Designing a minibinder against an FHA domain-containing protein

The surface this binder covers is a stretch of beta strands on an FHA domain-containing protein from Acidobacteriota, where nonpolar side chains lie among charged ones. All structures and outcomes here are model predictions, untested by experiment.

Target sequence: MPVDTTEQSPLPSPRDTGKSEPLKLPVGRRLSLAVLDGPDAGMVYRIEKPRISIGRASADLTLNDTEASRLHAAIEVRDQLIMLNDLGSTNGTLIGGEKILGATEIGDKAEFQVGATTLMLIVTEDG

Starting binder, 63 residues: QNKYIRIFKKIAQNLENISKKILRIIFKKILKNLIESGESIKEIKKLRKYYREFLREYDKRIQ

Folding the sequences together gives this model.
Amino acid sequence: MPVDTTEQSPLPSPRDTGKSEPLKLPVGRRLSLAVLDGPDAGMVYRIEKPRISIGRASADLTLNDTEASRLHAAIEVRDQLIMLNDLGSTNGTLIGGEKILGATEIGDKAEFQVGATTLMLIVTEDG
Amino acid sequence: QNKYIRIFKKIAQNLENISKKILRIIFKKILKNLIESGESIKEIKKLRKYYREFLREYDKRIQ
């Protein structure tokens, strides 16, 4: 009995990133990071380009957090796909208290930790 | 004033077009942080009171 090969259906898979998902911000939506805890609690950073870095020094989102690496993490946006990645930080980047091991998809209301800083991704409508 | 009230206020002021659903989620996280910091029940009540008043003004603005 031949194995059914109908798995050719183009389900989204990690290997398809170069074909279907260029770096770009989603149309009609606003992406923000709210700092919920840590030295910068209360800060809101609007993501205005499809790749931003997060860290203690010379990052797009610069934190006053001595436990964060200078370039700690990055967020990459491919329309509706939002990825968080650790940039080789000393303390790691955590979701739910666990260090992420590679690029990790996050969505609206996702929380993650960089150093002593807790951030939440917030997606709102532009109108 | 309670720093947690200030933190919530700063976040809410800087988020345009934010829904009440997201505001509630942010509030719950800040409330959790306050509780874990060991602050008194009086401080918890102050934050809840501020939130109720904030929502009342928010509702007036959307209607």

The binder's first helix lies against target Ala34, Ala41, Gly42 and Val44, and the following loop reaches target Arg30. Its second helix covers target Leu36, Lys109, Glu111, Met120 and Ile122. Each step makes several replacements in the template, the best design so far. Replaced residues always belong to the binder, and the partners they touch belong to the target.

Step 1. Ile11 to Met changes a first-helix residue touching Ala34, Gly42 and Val44. Lys29 to Val changes a second-helix residue that lies against Leu36 and Met120 and forms a salt bridge with Glu111. The calculation disfavors the pair, and the template stays. The binder shifts, Met11 keeping only Gly42 and Val29 only Met120. Losing both the charge pair and the branched isoleucine's fit probably outweighs contacts gained elsewhere.

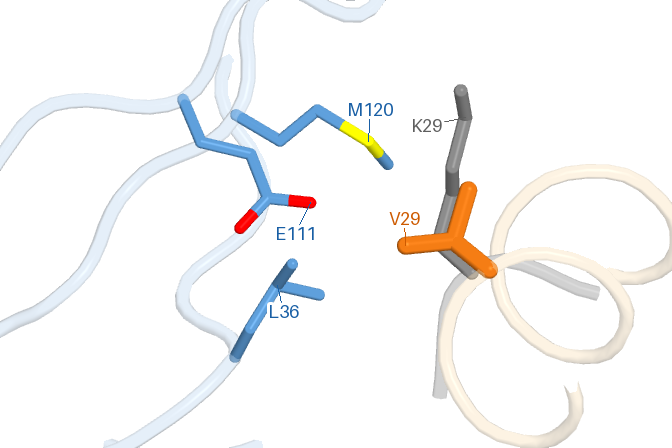
Lys29 to Val, with the old binder overlaid on the new pose, the old side chain gray, the new one orange, and target Leu36, Glu111 and Met120 blue. Each close-up shows one of several predicted models, with close polar atoms joined by dashes; the text goes by what most predictions agree on, which may be fewer bonds.

Step 2. Ile7 to Thr alters a first-helix contact with Ala41 and Gly42, Ile25 to Phe a second-helix contact with Lys109, and Lys29 to Arg the partner of Glu111. This combination is favored and becomes the template. Thr7 touches Leu36 and Ala41, Phe25 adds Met120, and Arg29 keeps the salt bridge, although binder Asn33 loses its steady contacts. Broader packing with the charge preserved may explain the gain.

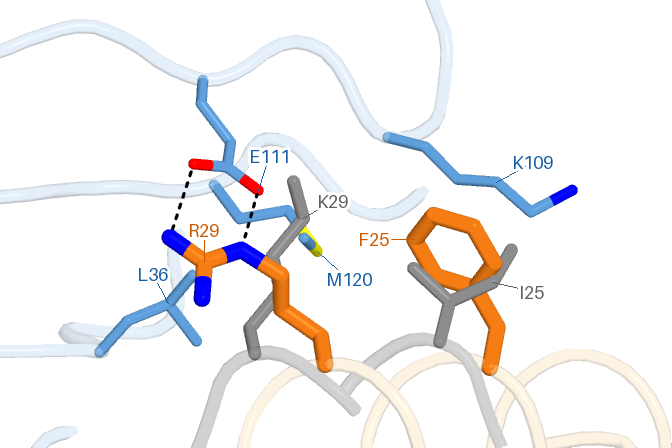
Lys29 to Arg and Ile25 to Phe, beside target Leu36, Lys109, Glu111 and Met120.

Step 3. The replacements are Asn14 to Thr, on the first helix against Val44; Glu16 to Asp, at the loop's salt bridge to Arg30; and Arg29 to Tyr, against Leu36 and Glu111. The result is strongly disfavored. Thr14 and Tyr29 keep their neighbors, but both salt bridges vanish, plausibly because aspartate has less reach and tyrosine has no charge.

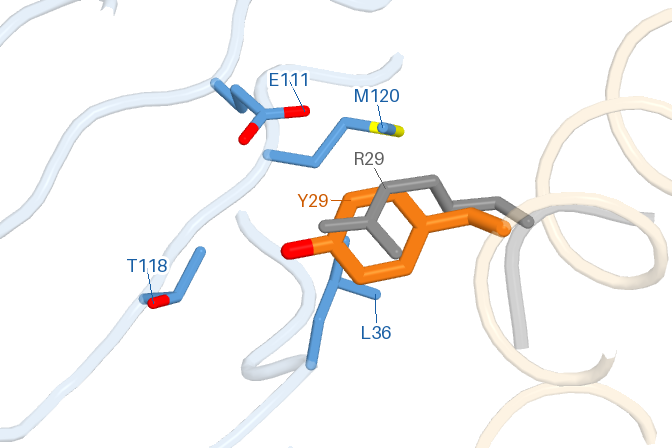
Arg29 to Tyr, with target Leu36, Glu111, Thr118 and Met120.

Step 4. In the loop, Leu15 to Pro alters a contact with Val44 and Ile122, and Asn17 to Glu a residue that only grazes Arg30 and the target's tail. Tyr50 to Arg lies on the third helix, off the interface. The calculation has no clear preference, so the template stands. Pro15 loses its contacts, while Glu17 meets Ser32, Val44 and Arg46 and makes a backbone hydrogen bond to Thr124. Gains and losses may cancel.

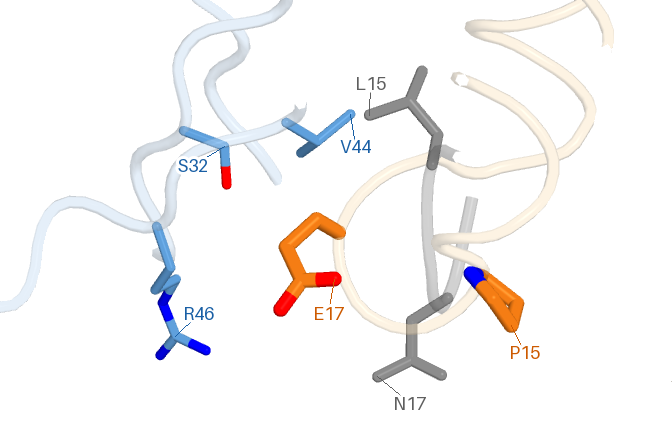
Asn17 to Glu and Leu15 to Pro near target Ser32, Val44 and Arg46, with the old binder overlaid on the new pose.

Step 5. Lys10 to Ala trims a first-helix residue resting on Gly42, and Arg29 to Asn shortens the one touching Leu36 and Glu111. The calculation disfavors this heavily. Ala10 still meets Gly42, whereas Asn29 retains only a hydrogen bond to Glu111. A short, neutral amide seems a poor substitute for a long, charged side chain.

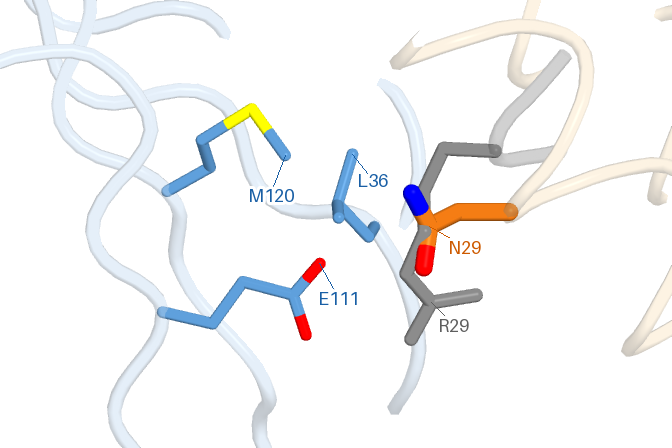
Arg29 to Asn, with target Leu36, Glu111 and Met120.

Step 6. Ile11 to Lys changes the residue over Ala34, Gly42 and Val44, and Phe25 to His the ring on Lys109 and Met120. Together they are strongly disfavored. The binder adopts a different pose, in which neither new residue holds a contact. Putting polar groups on largely nonpolar patches probably costs too much in lost hydration.

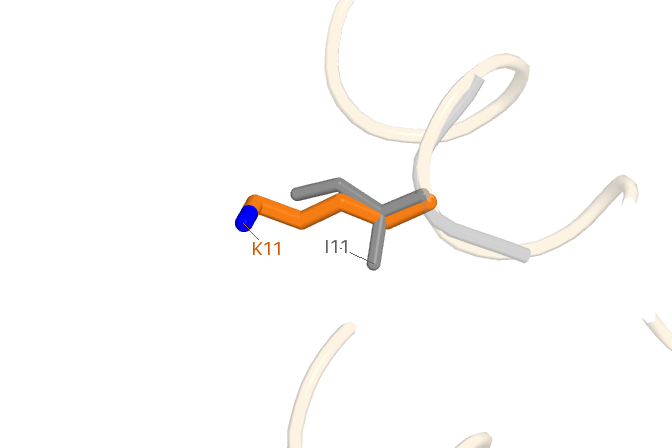
Ile11 to Lys, with the old binder overlaid on the new pose.

Step 7. Lys10 to Leu, Asn14 to Phe and Ile26 to Thr alter contacts with Gly42, Val44 and Ile122, respectively. This variant is disfavored by a wide margin. The binder sits differently, with all the replaced positions out of steady contact. Threonine may weaken the second helix's nonpolar face, though added bulk on the first helix could also be responsible.

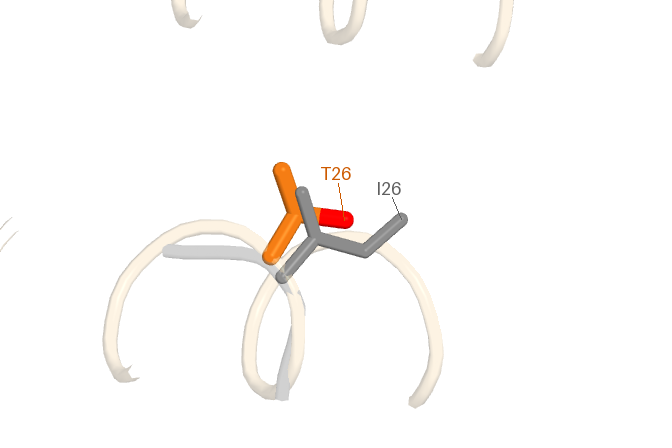
Ile26 to Thr, with the old binder superimposed on the new pose.

Step 8. Thr7 to Ile restores the starting residue at a position now touching Leu36 and Ala41, while Phe25 to Tyr adds a hydroxyl to the ring on Lys109 and Met120. The calculation is essentially indifferent, and the template is kept. Ile7 touches only Ala41, and Tyr25 keeps both partners. This suggests that either ring serves, and that Thr7 is not the main source of the gain in step 2.

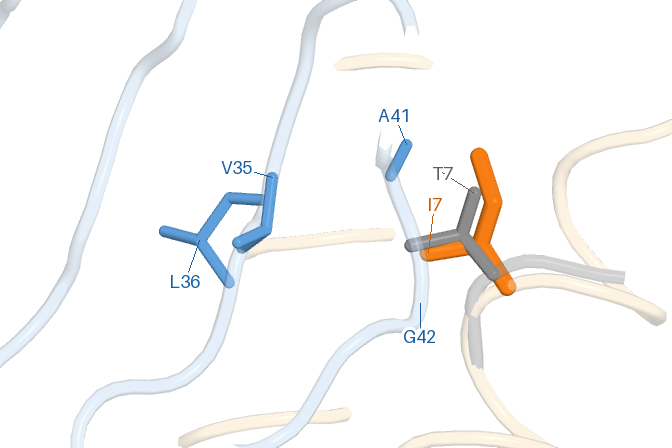
Thr7 to Ile, with target Val35, Leu36, Ala41 and Gly42.

Step 9. Asn17 to Asp puts a charge on the loop residue that grazes Arg30, and Lys21 to Glu reverses a second-helix charge with no steady partner. The calculation favors the pair, which is carried forward in the template. Asp17 forms a salt bridge with Arg30, and Glu21 with Lys109. Binder Glu16 trades its own bridge to Arg30 for a backbone hydrogen bond. Better matching of the target's positive charges is the likely benefit.

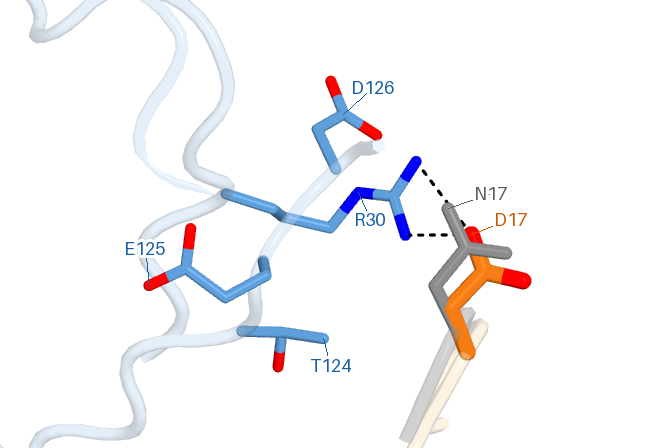
Asn17 to Asp, with target Arg30, Thr124, Glu125 and Asp126.

Step 10. Thr7 to Met changes a contact with Leu36 and Ala41, Ile26 to His a contact with Ile122, and Asn33 to Glu a second-helix residue that brushes Leu36 and Asp37. The set is strongly disfavored. In the altered pose, none of these residues engages the target. Histidine may suit Ile122 poorly, and glutamate may repel Asp37.

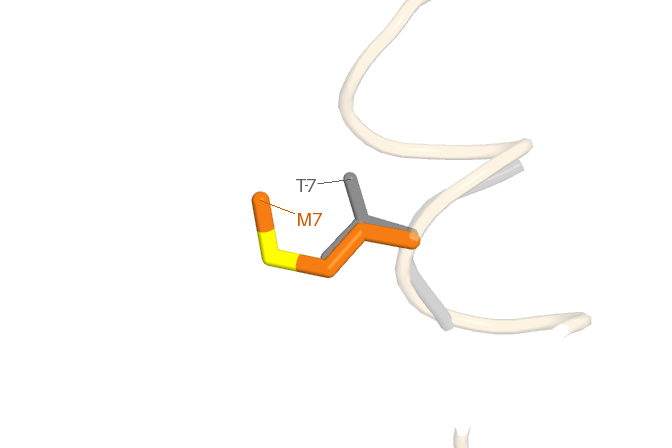
Thr7 to Met, with the old binder overlaid on the new pose.

Step 11. Tyr4 to Ile affects a first-helix residue just within reach of Asp37. It comes with Leu15 to Gln, over Val44 and Ile122, and Ile26 to Thr, also over Ile122. The calculation sharply disfavors them. It cannot place the binder reliably, so there are no contacts to interpret, but making the cover over Ile122 more polar is a plausible cause.

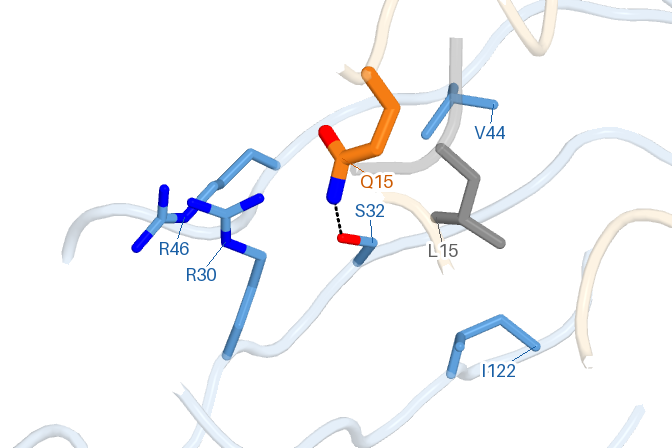
Leu15 to Gln, with target Arg30, Ser32, Val44, Arg46 and Ile122.

Step 12. Asn14 to Val changes a neighbor of Val44, Glu16 to Arg the residue hydrogen-bonded to Arg30, and Arg29 to His the partner of Glu111. This design is heavily disfavored. Val14 keeps its contact, Arg16 has none, and His29 touches Leu36 and offers Glu111 a hydrogen bond in place of the salt bridge. Binder Asp17 and Glu21 lose their bridges too, pointing to a general loss of charge matching.

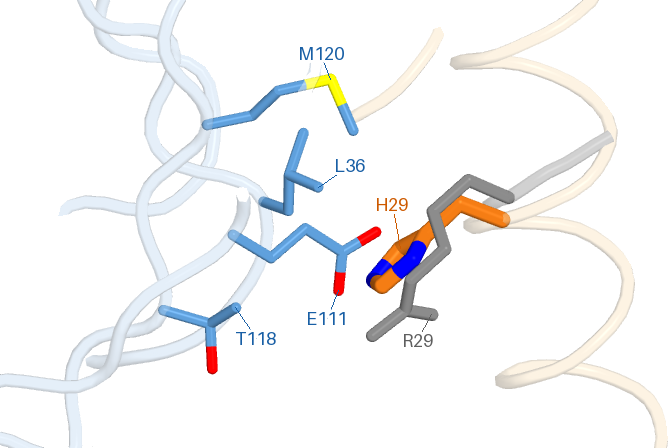
Arg29 to His, with target Leu36, Glu111, Thr118 and Met120.

Step 13. Glu16 to Gln and Asp17 to Trp replace the loop's partners for Arg30, while Arg29 to Ile replaces the partner for Glu111. The calculation disfavors the result. Gln16 only skims Arg30, and Ile29 touches Leu36 alone. Trp17 lies against Arg30 and Arg46, with a backbone hydrogen bond to Thr124, which may partly offset the missing salt bridges.

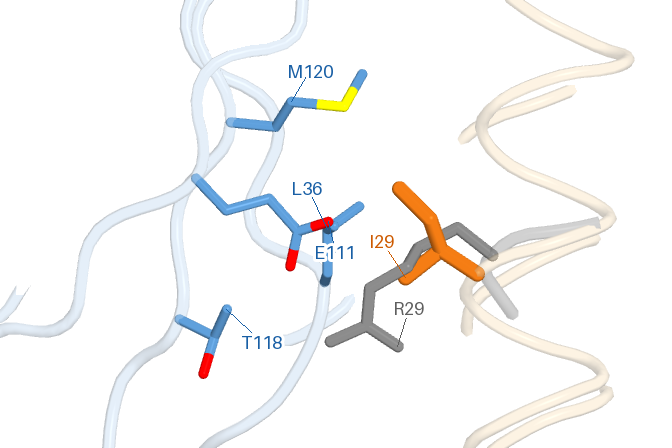
Arg29 to Ile, with target Leu36, Glu111, Thr118 and Met120.

Step 14. Arg48 to Lys and Leu55 to Lys both fall on the third helix, where neither old residue has a steady target contact. They are neither favored nor disfavored, leaving the template unchanged. Binder Glu16 regains its salt bridge to Arg30, but both lysines stay off the interface, probably explaining the indifference.

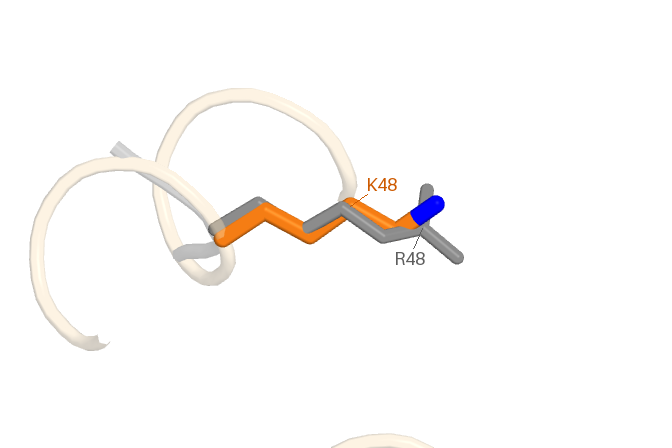
Arg48 to Lys on the binder, in close-up.

Step 15. Tyr4 to Gln and Asn33 to Ser alter glancing contacts around Asp37, and Phe25 to Leu alters the residue on Lys109 and Met120. The template is favored over this variant. Gln4 and Ser33 have no steady partners, Leu25 no longer reaches Met120, and binder Glu21 loses its bridge to Lys109. Together with step 8, this suggests that a large aromatic ring spans the site better.

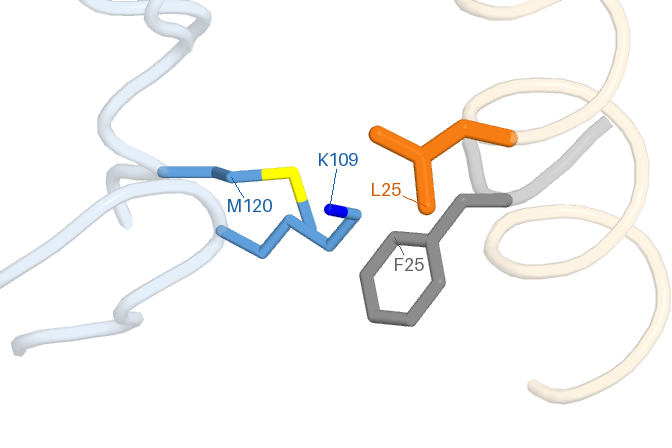
Phe25 to Leu, with target Lys109 and Met120.

Step 16. Lys10 to Pro changes the residue over Gly42, and Glu21 to Asp shortens the acid paired with Lys109. The pair is strongly disfavored, and no dependable pose emerges. Proline lacks the backbone hydrogen that a helix needs and may distort the first helix, although the shorter acid could contribute.

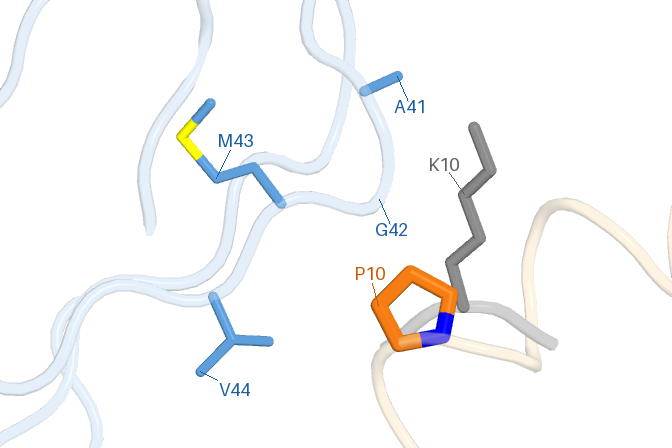
Lys10 to Pro near target Ala41, Gly42, Met43 and Val44, with the variant overlaid on the earlier pose.

Step 17. Aromatic rings enter through Ile11 to Trp, over Ala34, Gly42 and Val44; Leu15 to Phe, over Val44 and Ile122; and Glu21 to Tyr, opposite Lys109. The calculation disfavors this by a large margin and leaves the binder's placement uncertain. Crowding around Val44 and removal of the acid are both possible causes.

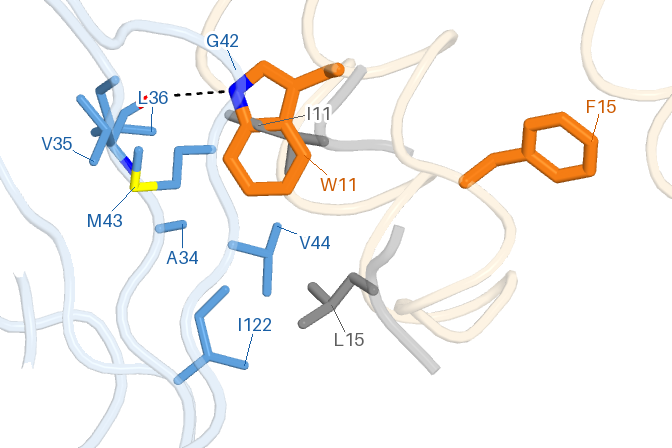
Ile11 to Trp and Leu15 to Phe, with target residues including Ala34, Gly42, Val44 and Ile122.

Step 18. Ile11 to Tyr changes the contact with Ala34, Gly42 and Val44, Asn14 to Met another with Val44, and Asn33 to Arg a faint one with Leu36 and Asp37. The combination is strongly disfavored. Yet Tyr11 adds Leu36 and hydrogen bonds to the backbone of Val35 and Met43, Met14 keeps Val44, and Arg33 pairs with Asp37 and hydrogen-bonds to Thr118. Some contacts disappear, including binder Ile26 on Ile122, but the contacts do not explain so large a drop.

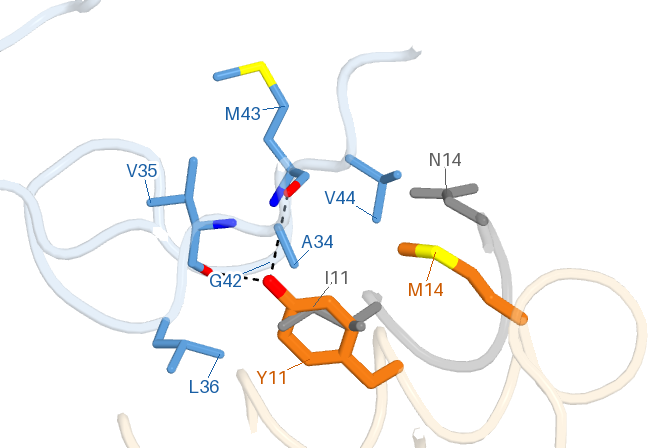
Ile11 to Tyr and Asn14 to Met, with target Ala34, Val35, Leu36, Gly42, Met43 and Val44.

The best design overall is the template from step 9, whose interface is predicted with confidence. It carries Ile7 to Thr, Ile25 to Phe and Lys29 to Arg from step 2, plus Asn17 to Asp and Lys21 to Glu.

Final binder: QNKYIRTFKKIAQNLEDISKEILRFIFKRILKNLIESGESIKEIKKLRKYYREFLREYDKRIQ

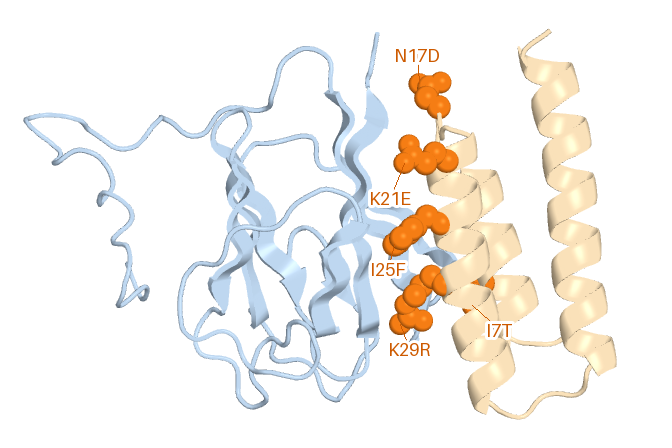
The final complex, with the target pale blue, the binder pale orange, and side chains that differ from the start as orange spheres.

The predictions favor a nonpolar center flanked by matched charges, although no replacement is tried alone and each positional preference is therefore an inference. In the center, they favor binder Ile11 over target Ala34, Gly42 and Val44, with aliphatic side chains such as binder Leu15, Ile22 and Ile26 around target Ile122. Binder position 25 suits phenylalanine or tyrosine, spanning target Lys109 and Met120. At the edges, they favor a long positive side chain at binder position 29 for target Glu111, acids at binder positions 16 and 17 near target Arg30, and glutamate at binder position 21 for target Lys109.

Binder position 7 accepts threonine or isoleucine, and the loop and third helix tolerate some change. The calculation disfavors designs that remove the positive charge at binder position 29, make position 26 polar, put a charged or bulkier residue at position 11, or place proline within the first helix. Extra contacts elsewhere do not reliably make up for disturbing these features.